The target was a recombinase family protein from Streptomyces.

Target sequence: MATPEITTREETVPAAVRPDPCSALLYVCVDRSIYSLQLPADRAEEEGRAYAAVHGWRVAEVIRDPYDDPDPQHRDGWRRVRQLVQAGAAATFITRWPEAIAPSTAVDLRHREIRWLQARGVRVRYSWAPLAAHQDQRS

Starting minibinder sequence: MRVEFPEEDLHIIMDFLQERYRRGKPPLELTVHDGPNPGVTLTVETEEEYRELMRFYRKQKAQ

Folding the sequences together gives this model.
Amino acid sequence: MATPEITTREETVPAAVRPDPCSALLYVCVDRSIYSLQLPADRAEEEGRAYAAVHGWRVAEVIRDPYDDPDPQHRDGWRRVRQLVQAGAAATFITRWPEAIAPSTAVDLRHREIRWLQARGVRVRYSWAPLAAHQDQRS
Amino acid sequence: MRVEFPEEDLHIIMDFLQERYRRGKPPLELTVHDGPNPGVTLTVETEEEYRELMRFYRKQKAQ
């Protein structure tokens, strides 16, 4: 009887935290000003959830930030995004478009955060409606 | 005409498409490839669109 190796290959299995491959974080950071042309937060969340559903991804958490600080690391929600990513909580990060991460006047900060996510194996995706991939499925 | 970009540059392509949208230009077909060879493909219809795309892309990469 006795099965000495009941589970693990002893061959150098790294102790890595792996997210559920279908799990996603949805980040919403939109201007609440009535003078802004940006999409309201509720609409951005709705688009993001629909985007995740089309791809078979489960939204593990929705995180919202006010659009008031160009540095994402100064925002409470973005700090939570980073904590969840470091904990292996999600395989995919979804936001409406790159400006939600940082404005065009702070492109260096935007690239820093995107690279940080990518370096941890997180898929970065954008839910903006013209990017629905249904057009490519035609042939 | 299909133009391919590395996956890490998706945000640049998104900015280009967003700028076109603000200017009222027709949408371009975008495909994001997931898998062993990830990447981004943008289909442009004219030489002028290709030149606009590459000018924008090179400017963003040179930052």

All structures and binding effects here were predicted from computer models of the interface, and none was measured.

The first candidate changed D to Y at position 15, in the binder's first helix, where the aspartate formed a salt bridge with target R110. I'd call this change a heavy loser for predicted binding. The binder could no longer be placed reliably, perhaps because a bulky, neutral ring could not replace the charge pair. The starting design remained the baseline, the best design so far.

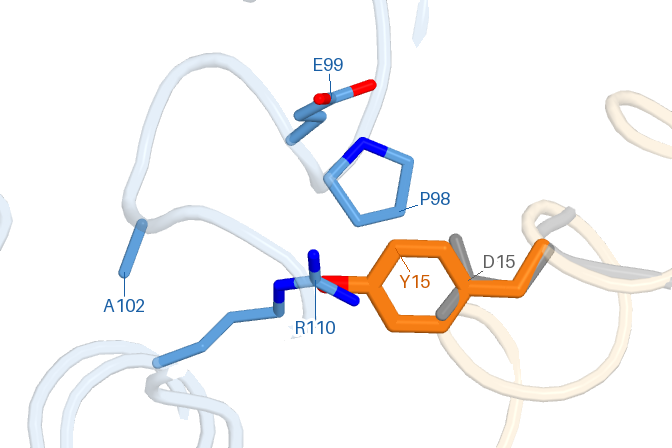
D to Y at position 15 is overlaid on the earlier pose near target P98 and R110, with the old side chain gray, the new one orange and target residues blue. Only one of the repeated predictions is pictured each time, with dashes for its possible hydrogen bonds; the discussion ignores those that don't recur across predictions.

Next came E to F at position 7, a loop residue that paired with target R125. After this change, the predicted affinity was far lower, and the baseline stood. No dependable binding arrangement emerged, which suggested that the arginine needed an acidic partner here.

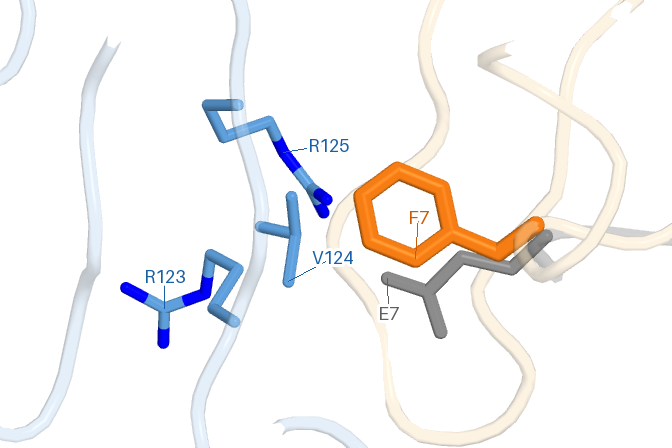
E to F at position 7 is overlaid on the earlier pose beside target R123, V124 and R125.

L to I at position 30 altered a residue in the second strand that rested against target L131. This change was expected to raise affinity, and it entered the baseline. Isoleucine kept the contact, while the binder shifted and its D15 met target P98. Branching near the backbone suits strands, so isoleucine may have seated the binder better.

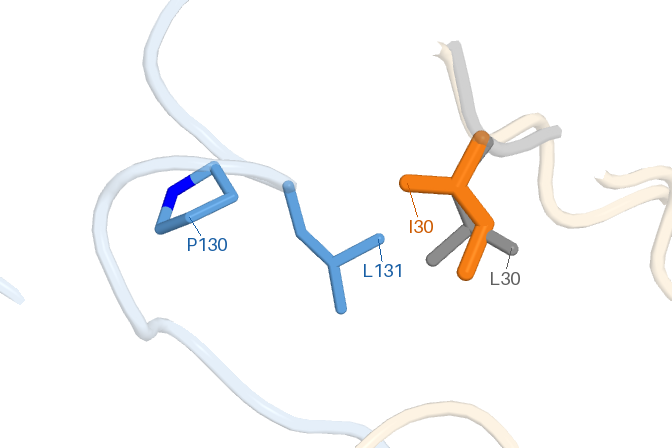
L to I at position 30 is shown with target P130 and L131.

H to N at position 11 replaced a first-helix histidine that touched target P98, I114 and Y126 and hydrogen-bonded to target H111. I'd call it a big loser for modelled binding, and it was dropped. Asparagine kept only I114 and Y126, and the binder moved, losing contacts elsewhere with target P98 and L131. The smaller amide probably filled this site poorly.

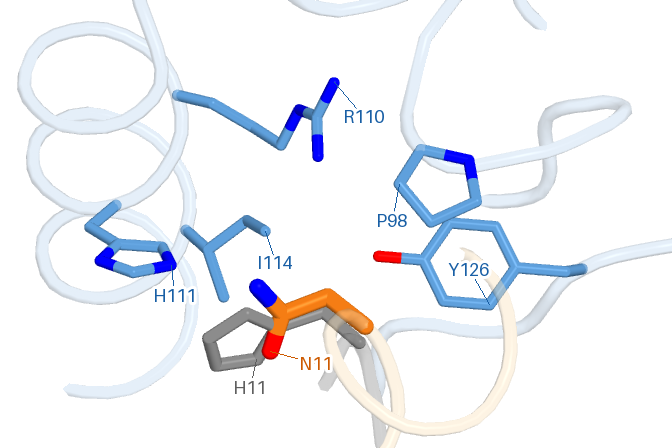
H to N at position 11 is shown among target P98, H111, I114 and Y126.

The next candidate combined D to E at position 34 with Q to N at position 60. The binder's loop residue D34 bridged to target R123 and R125, while its Q60, in the second helix, grazed target V107 and H111. After both changes, the predicted affinity was about the same, and neither was kept. E34 held both bridges and reached target H55 and W57, and N60 only brushed H111. The binder also shifted, taking its M14 and I30 off target L131, so gains and losses may have cancelled.

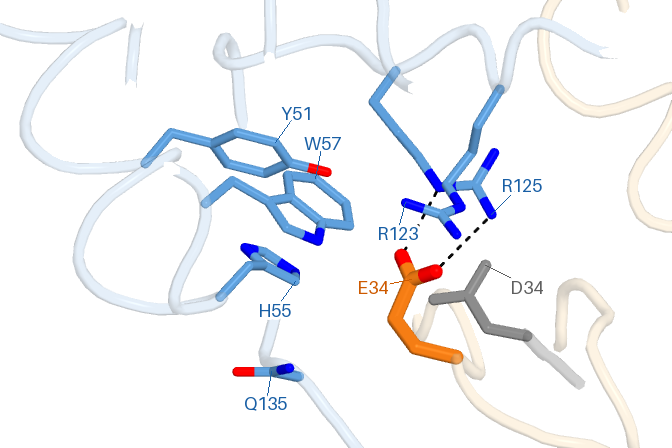
D to E at position 34 is shown with target H55, W57, R123 and R125.

Q to N at position 60 was then tried alone, shortening the side chain that skimmed target V107 and H111. It was expected to leave affinity about intact, so the baseline stayed. Both faint contacts persisted. In a shifted pose, binder Y21 gained target W97, while binder H11 lost target P98 and its hydrogen bond to H111, possibly an even trade.

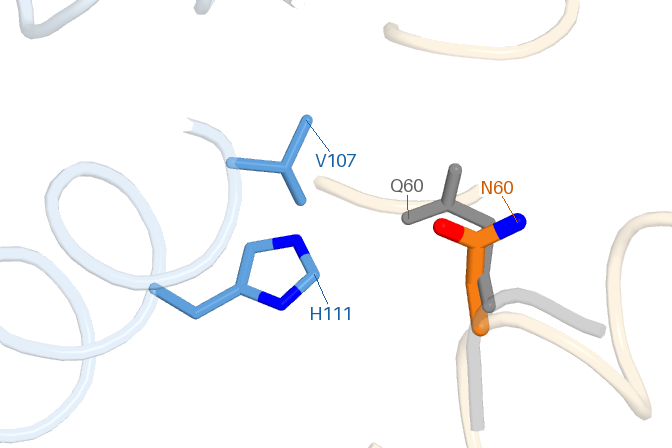
Q to N at position 60 is shown beside target V107 and H111.

L to Y at position 17 replaced a first-helix leucine that lay against target W128. I'd call this a loser for predicted binding by a wide margin, and it was discarded. Tyrosine touched target W128 and L131, binder Q60 gained a hydrogen bond to target H111, and binder D15 left target P98. These contacts did not explain so large a drop.

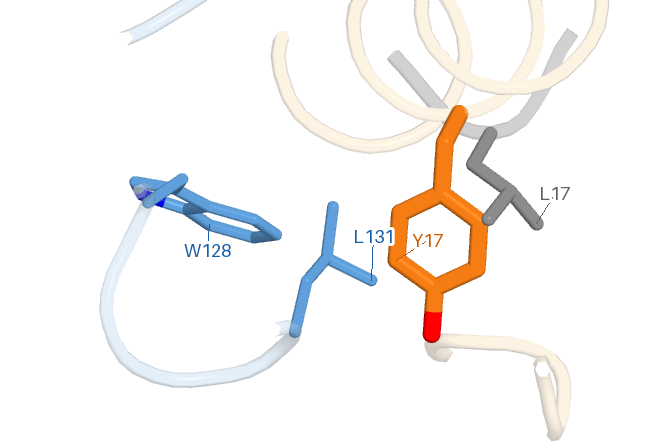
L to Y at position 17 is shown with target W128 and L131.

D to E at position 34 returned, now with F to L at position 56. The aspartate paired with target R123 and R125, while the second-helix phenylalanine had no lasting target contact. After these changes, the computed affinity was higher, and both joined the baseline. E34 kept both bridges and L56 stayed off the interface. Binder P27 gained target L131 as binder M14 lost it, and binder D15 lost target P98. This comparison could not assign the gain to either change.

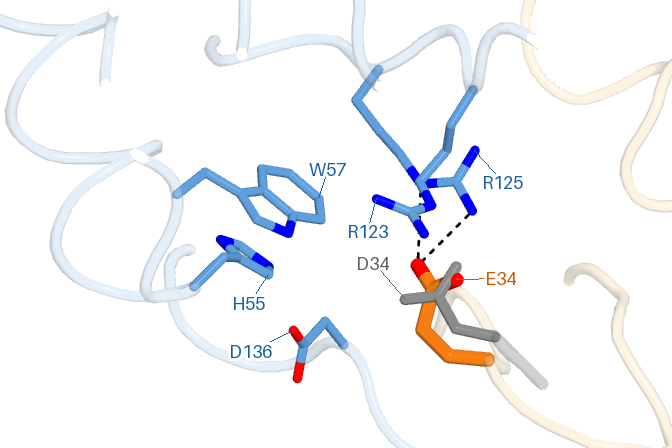
D to E at position 34 is shown with target W57, R123, R125 and D136.

E to Q at position 8 neutralized a loop residue whose backbone hydrogen-bonded to target Q118. The change was expected to lower affinity sharply and was not kept. The model found no trustworthy placement. A backbone bond alone could not explain that, though the charge may have mattered near this arginine-rich surface.

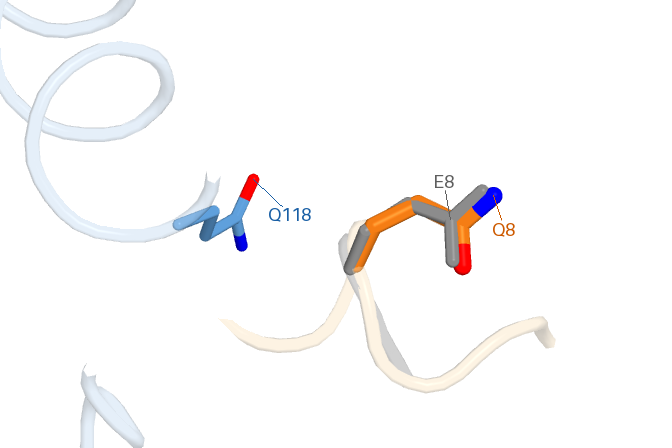
E to Q at position 8 is overlaid on the earlier pose beside target Q118.

E to D at position 34 shortened the acid that bridged target R123 and R125, leaving binder L56 in place. I'd call the reversal a severe loser for predicted binding, so E34 stayed. The complex became uncertain. Glutamate's extra reach apparently mattered alongside L56, although aspartate had served about as well alongside F56.

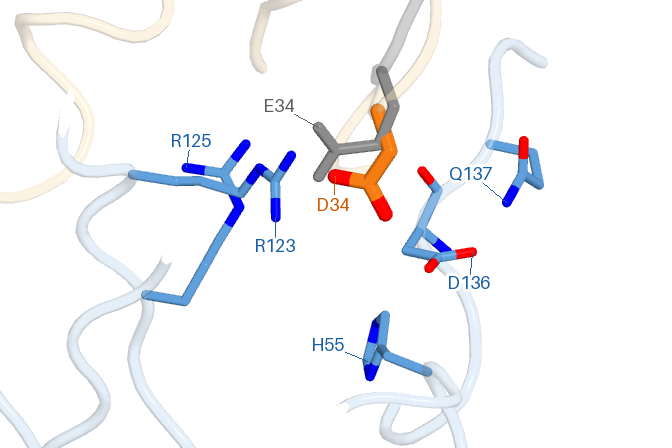
E to D at position 34 is overlaid on the earlier pose near target H55, R123 and R125.

H to Y at position 33 replaced a second-strand residue that hydrogen-bonded to the backbone of target S139. Afterward, the modelled affinity was essentially the same, and the baseline held. Tyrosine only grazed target D136 and Q137, and binder V32 lost target R125. The bond to the target's chain end was probably worth little.

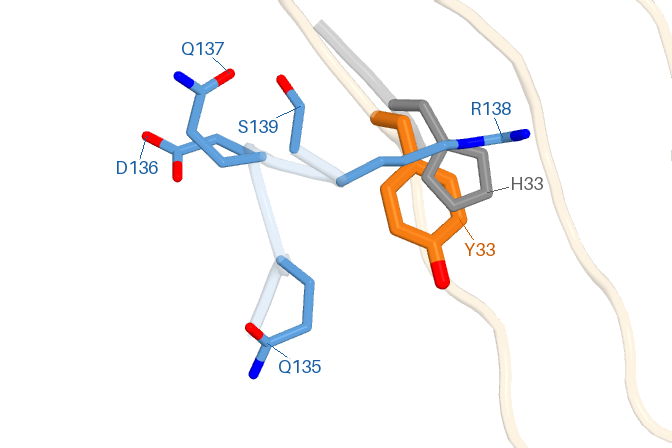
H to Y at position 33 is shown with target D136, Q137 and S139.

Another candidate joined E to Y at position 7 with Q to H at position 18. Binder E7 lay against target R125 in a salt bridge, and binder Q18, in the first helix, touched target W97 and hydrogen-bonded to target E99. The pair was expected to lower affinity greatly and was rejected. No reliable complex formed in the model. Losing the acid at position 7 may have been enough, so the histidine's effect remained unknown.

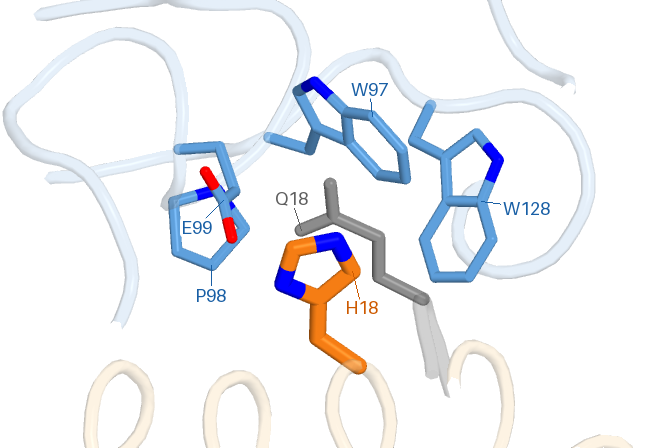
Q to H at position 18 is shown with target W97, E99 and W128.

Y to E at position 21 replaced a first-helix ring that leaned on target W128. I'd call it a major loser for computed binding, and tyrosine stayed. The binder's position became unclear, plausibly because a charged group was a poor substitute for a ring against tryptophan.

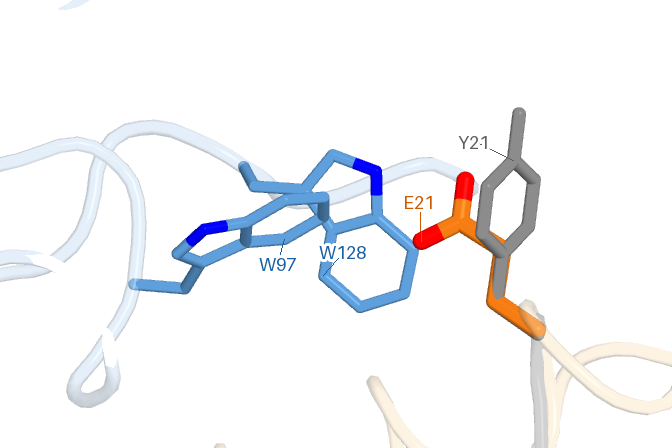
Y to E at position 21 is overlaid on the earlier pose beside target W97 and W128.

P to I at position 27 came with H to N at position 33. The loop proline touched target L131, and the histidine bonded to the backbone of target S139. After these changes, the predicted affinity was much lower, and both were dropped. The binder had no convincing placement. Since position 33 had tolerated tyrosine, lost proline rigidity was a plausible cause, but neither change was tested alone.

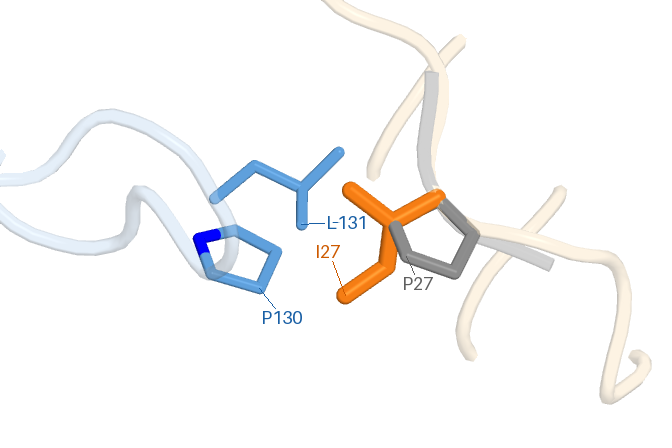
P to I at position 27 is overlaid on the earlier pose near target P130 and L131.

E to M at position 7 and D to G at position 15 replaced the acids paired with target R125 and R110, respectively. Together they were expected to lower affinity steeply, and the baseline stood. The model could not settle on a complex. Neither new residue could form a salt bridge, and glycine may also have loosened the helix.

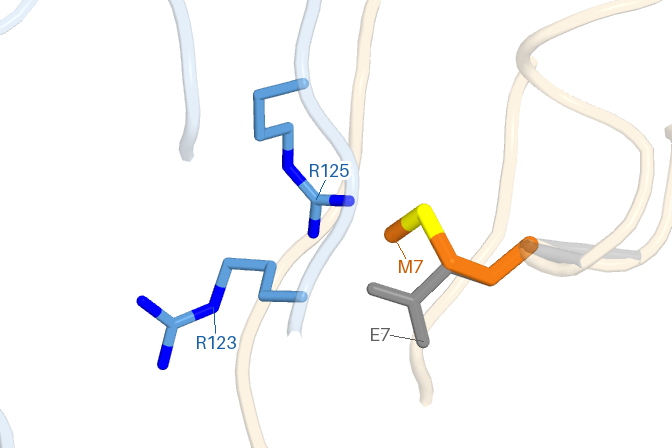
E to M at position 7 is overlaid on the earlier pose beside target R123 and R125.

E to A at position 7 was combined with R to L at position 22. The glutamate bridged to target R125, and the first-helix arginine to target E99. I'd call the combination a heavy loser for predicted binding, and it was set aside. No dependable pose remained, probably because two charge pairs were gone, though their shares could not be separated.

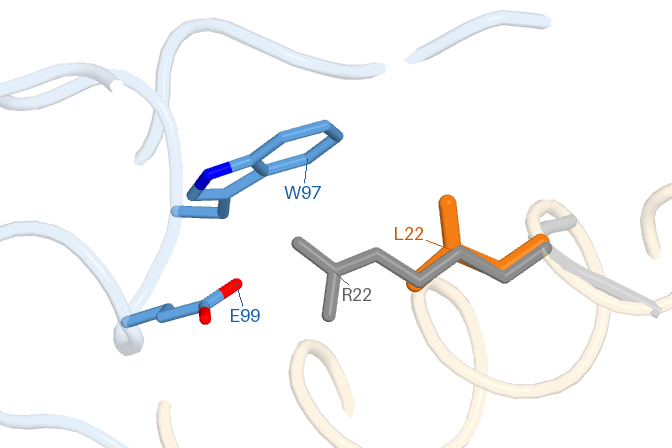
R to L at position 22 is overlaid on the earlier pose near target W97 and E99.

E to Q at position 49 neutralized a second-helix residue with no persistent target contact. After this change, the predicted affinity was higher, and the candidate became the baseline. Glutamine also stayed off the interface, so contacts did not explain the gain.

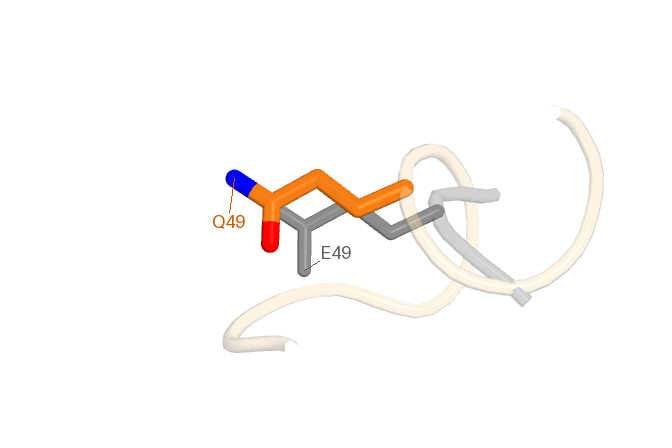
E to Q at position 49 is shown with no target residue close enough to draw.

E to P at position 29 altered a loop residue that did not consistently touch the target. It was expected to leave affinity roughly intact and was not adopted. Proline made no lasting contact either, and the loop apparently tolerated its restricted backbone.

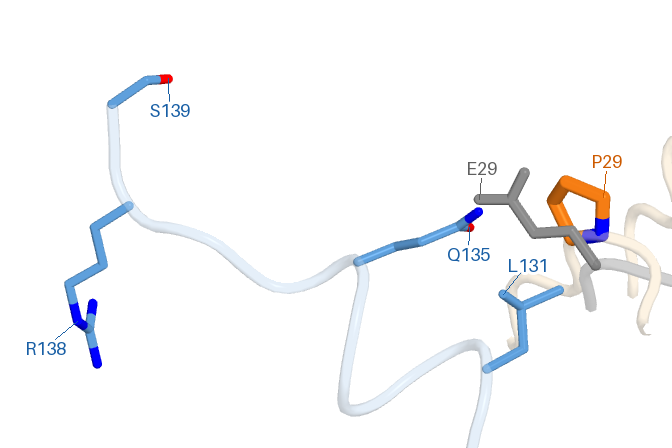
E to P at position 29 is shown with target L131, Q135, R138 and S139.

E to Y at position 7 was then paired with R to E at position 22, replacing the salt-bridge partners of target R125 and E99. I'd call this pair a big loser for modelled binding, and the baseline was retained. The binder could not be positioned with confidence. Besides removing both charge pairs, the changes may have set up repulsion between binder E22 and target E99.

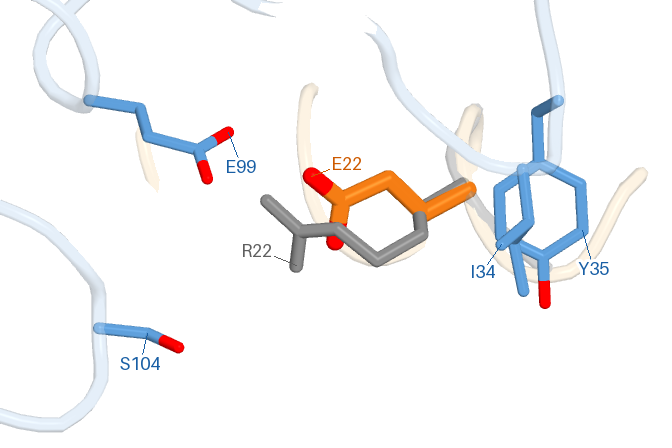
R to E at position 22 is overlaid on the earlier pose near target I34, Y35, E99 and S104.

The best design carried L to I at position 30, D to E at position 34, E to Q at position 49 and F to L at position 56. Its interface was modelled confidently, and its predicted binding was far better than that of the start.

Final sequence: MRVEFPEEDLHIIMDFLQERYRRGKPPLEITVHEGPNPGVTLTVETEEQYRELMRLYRKQKAQ

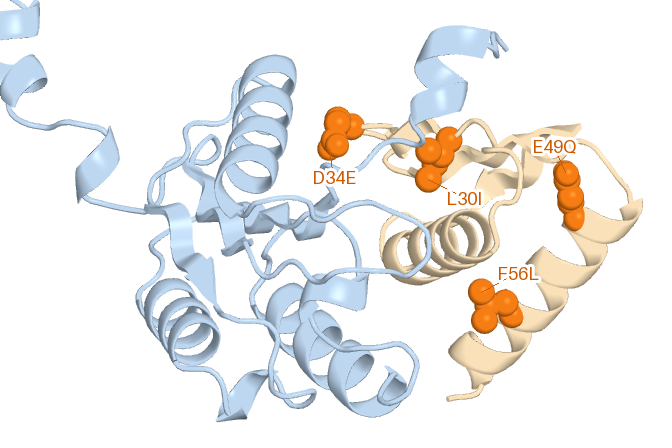
The final complex is shown with the target pale blue, the binder pale orange and the side chains that differ from the start as orange spheres.

The predictions favored a binder that met the target's arginines with acids: E7 against target R125, D15 against target R110, and E34 against target R123 and R125, with the longer acid preferred alongside binder L56. Binder Q18 and R22 supplied a hydrogen bond and a positive charge to target E99, although neither was tested alone. The modelled nonpolar contacts came largely from the first helix, where binder L10, H11, M14, L17 and Y21 covered target W97, P98, I114, Y126 and W128. There the predictions preferred histidine to asparagine at 11, leucine to tyrosine at 17 and an aromatic ring to an acid at 21. Elsewhere in the binder they favored isoleucine at 30, glutamine at 49, glutamate at 8 and possibly proline at 27, while positions 29, 33 and 60 each tolerated a substitution. What they disfavored most consistently was giving up a charge pair, since every candidate that removed one was predicted to bind far worse.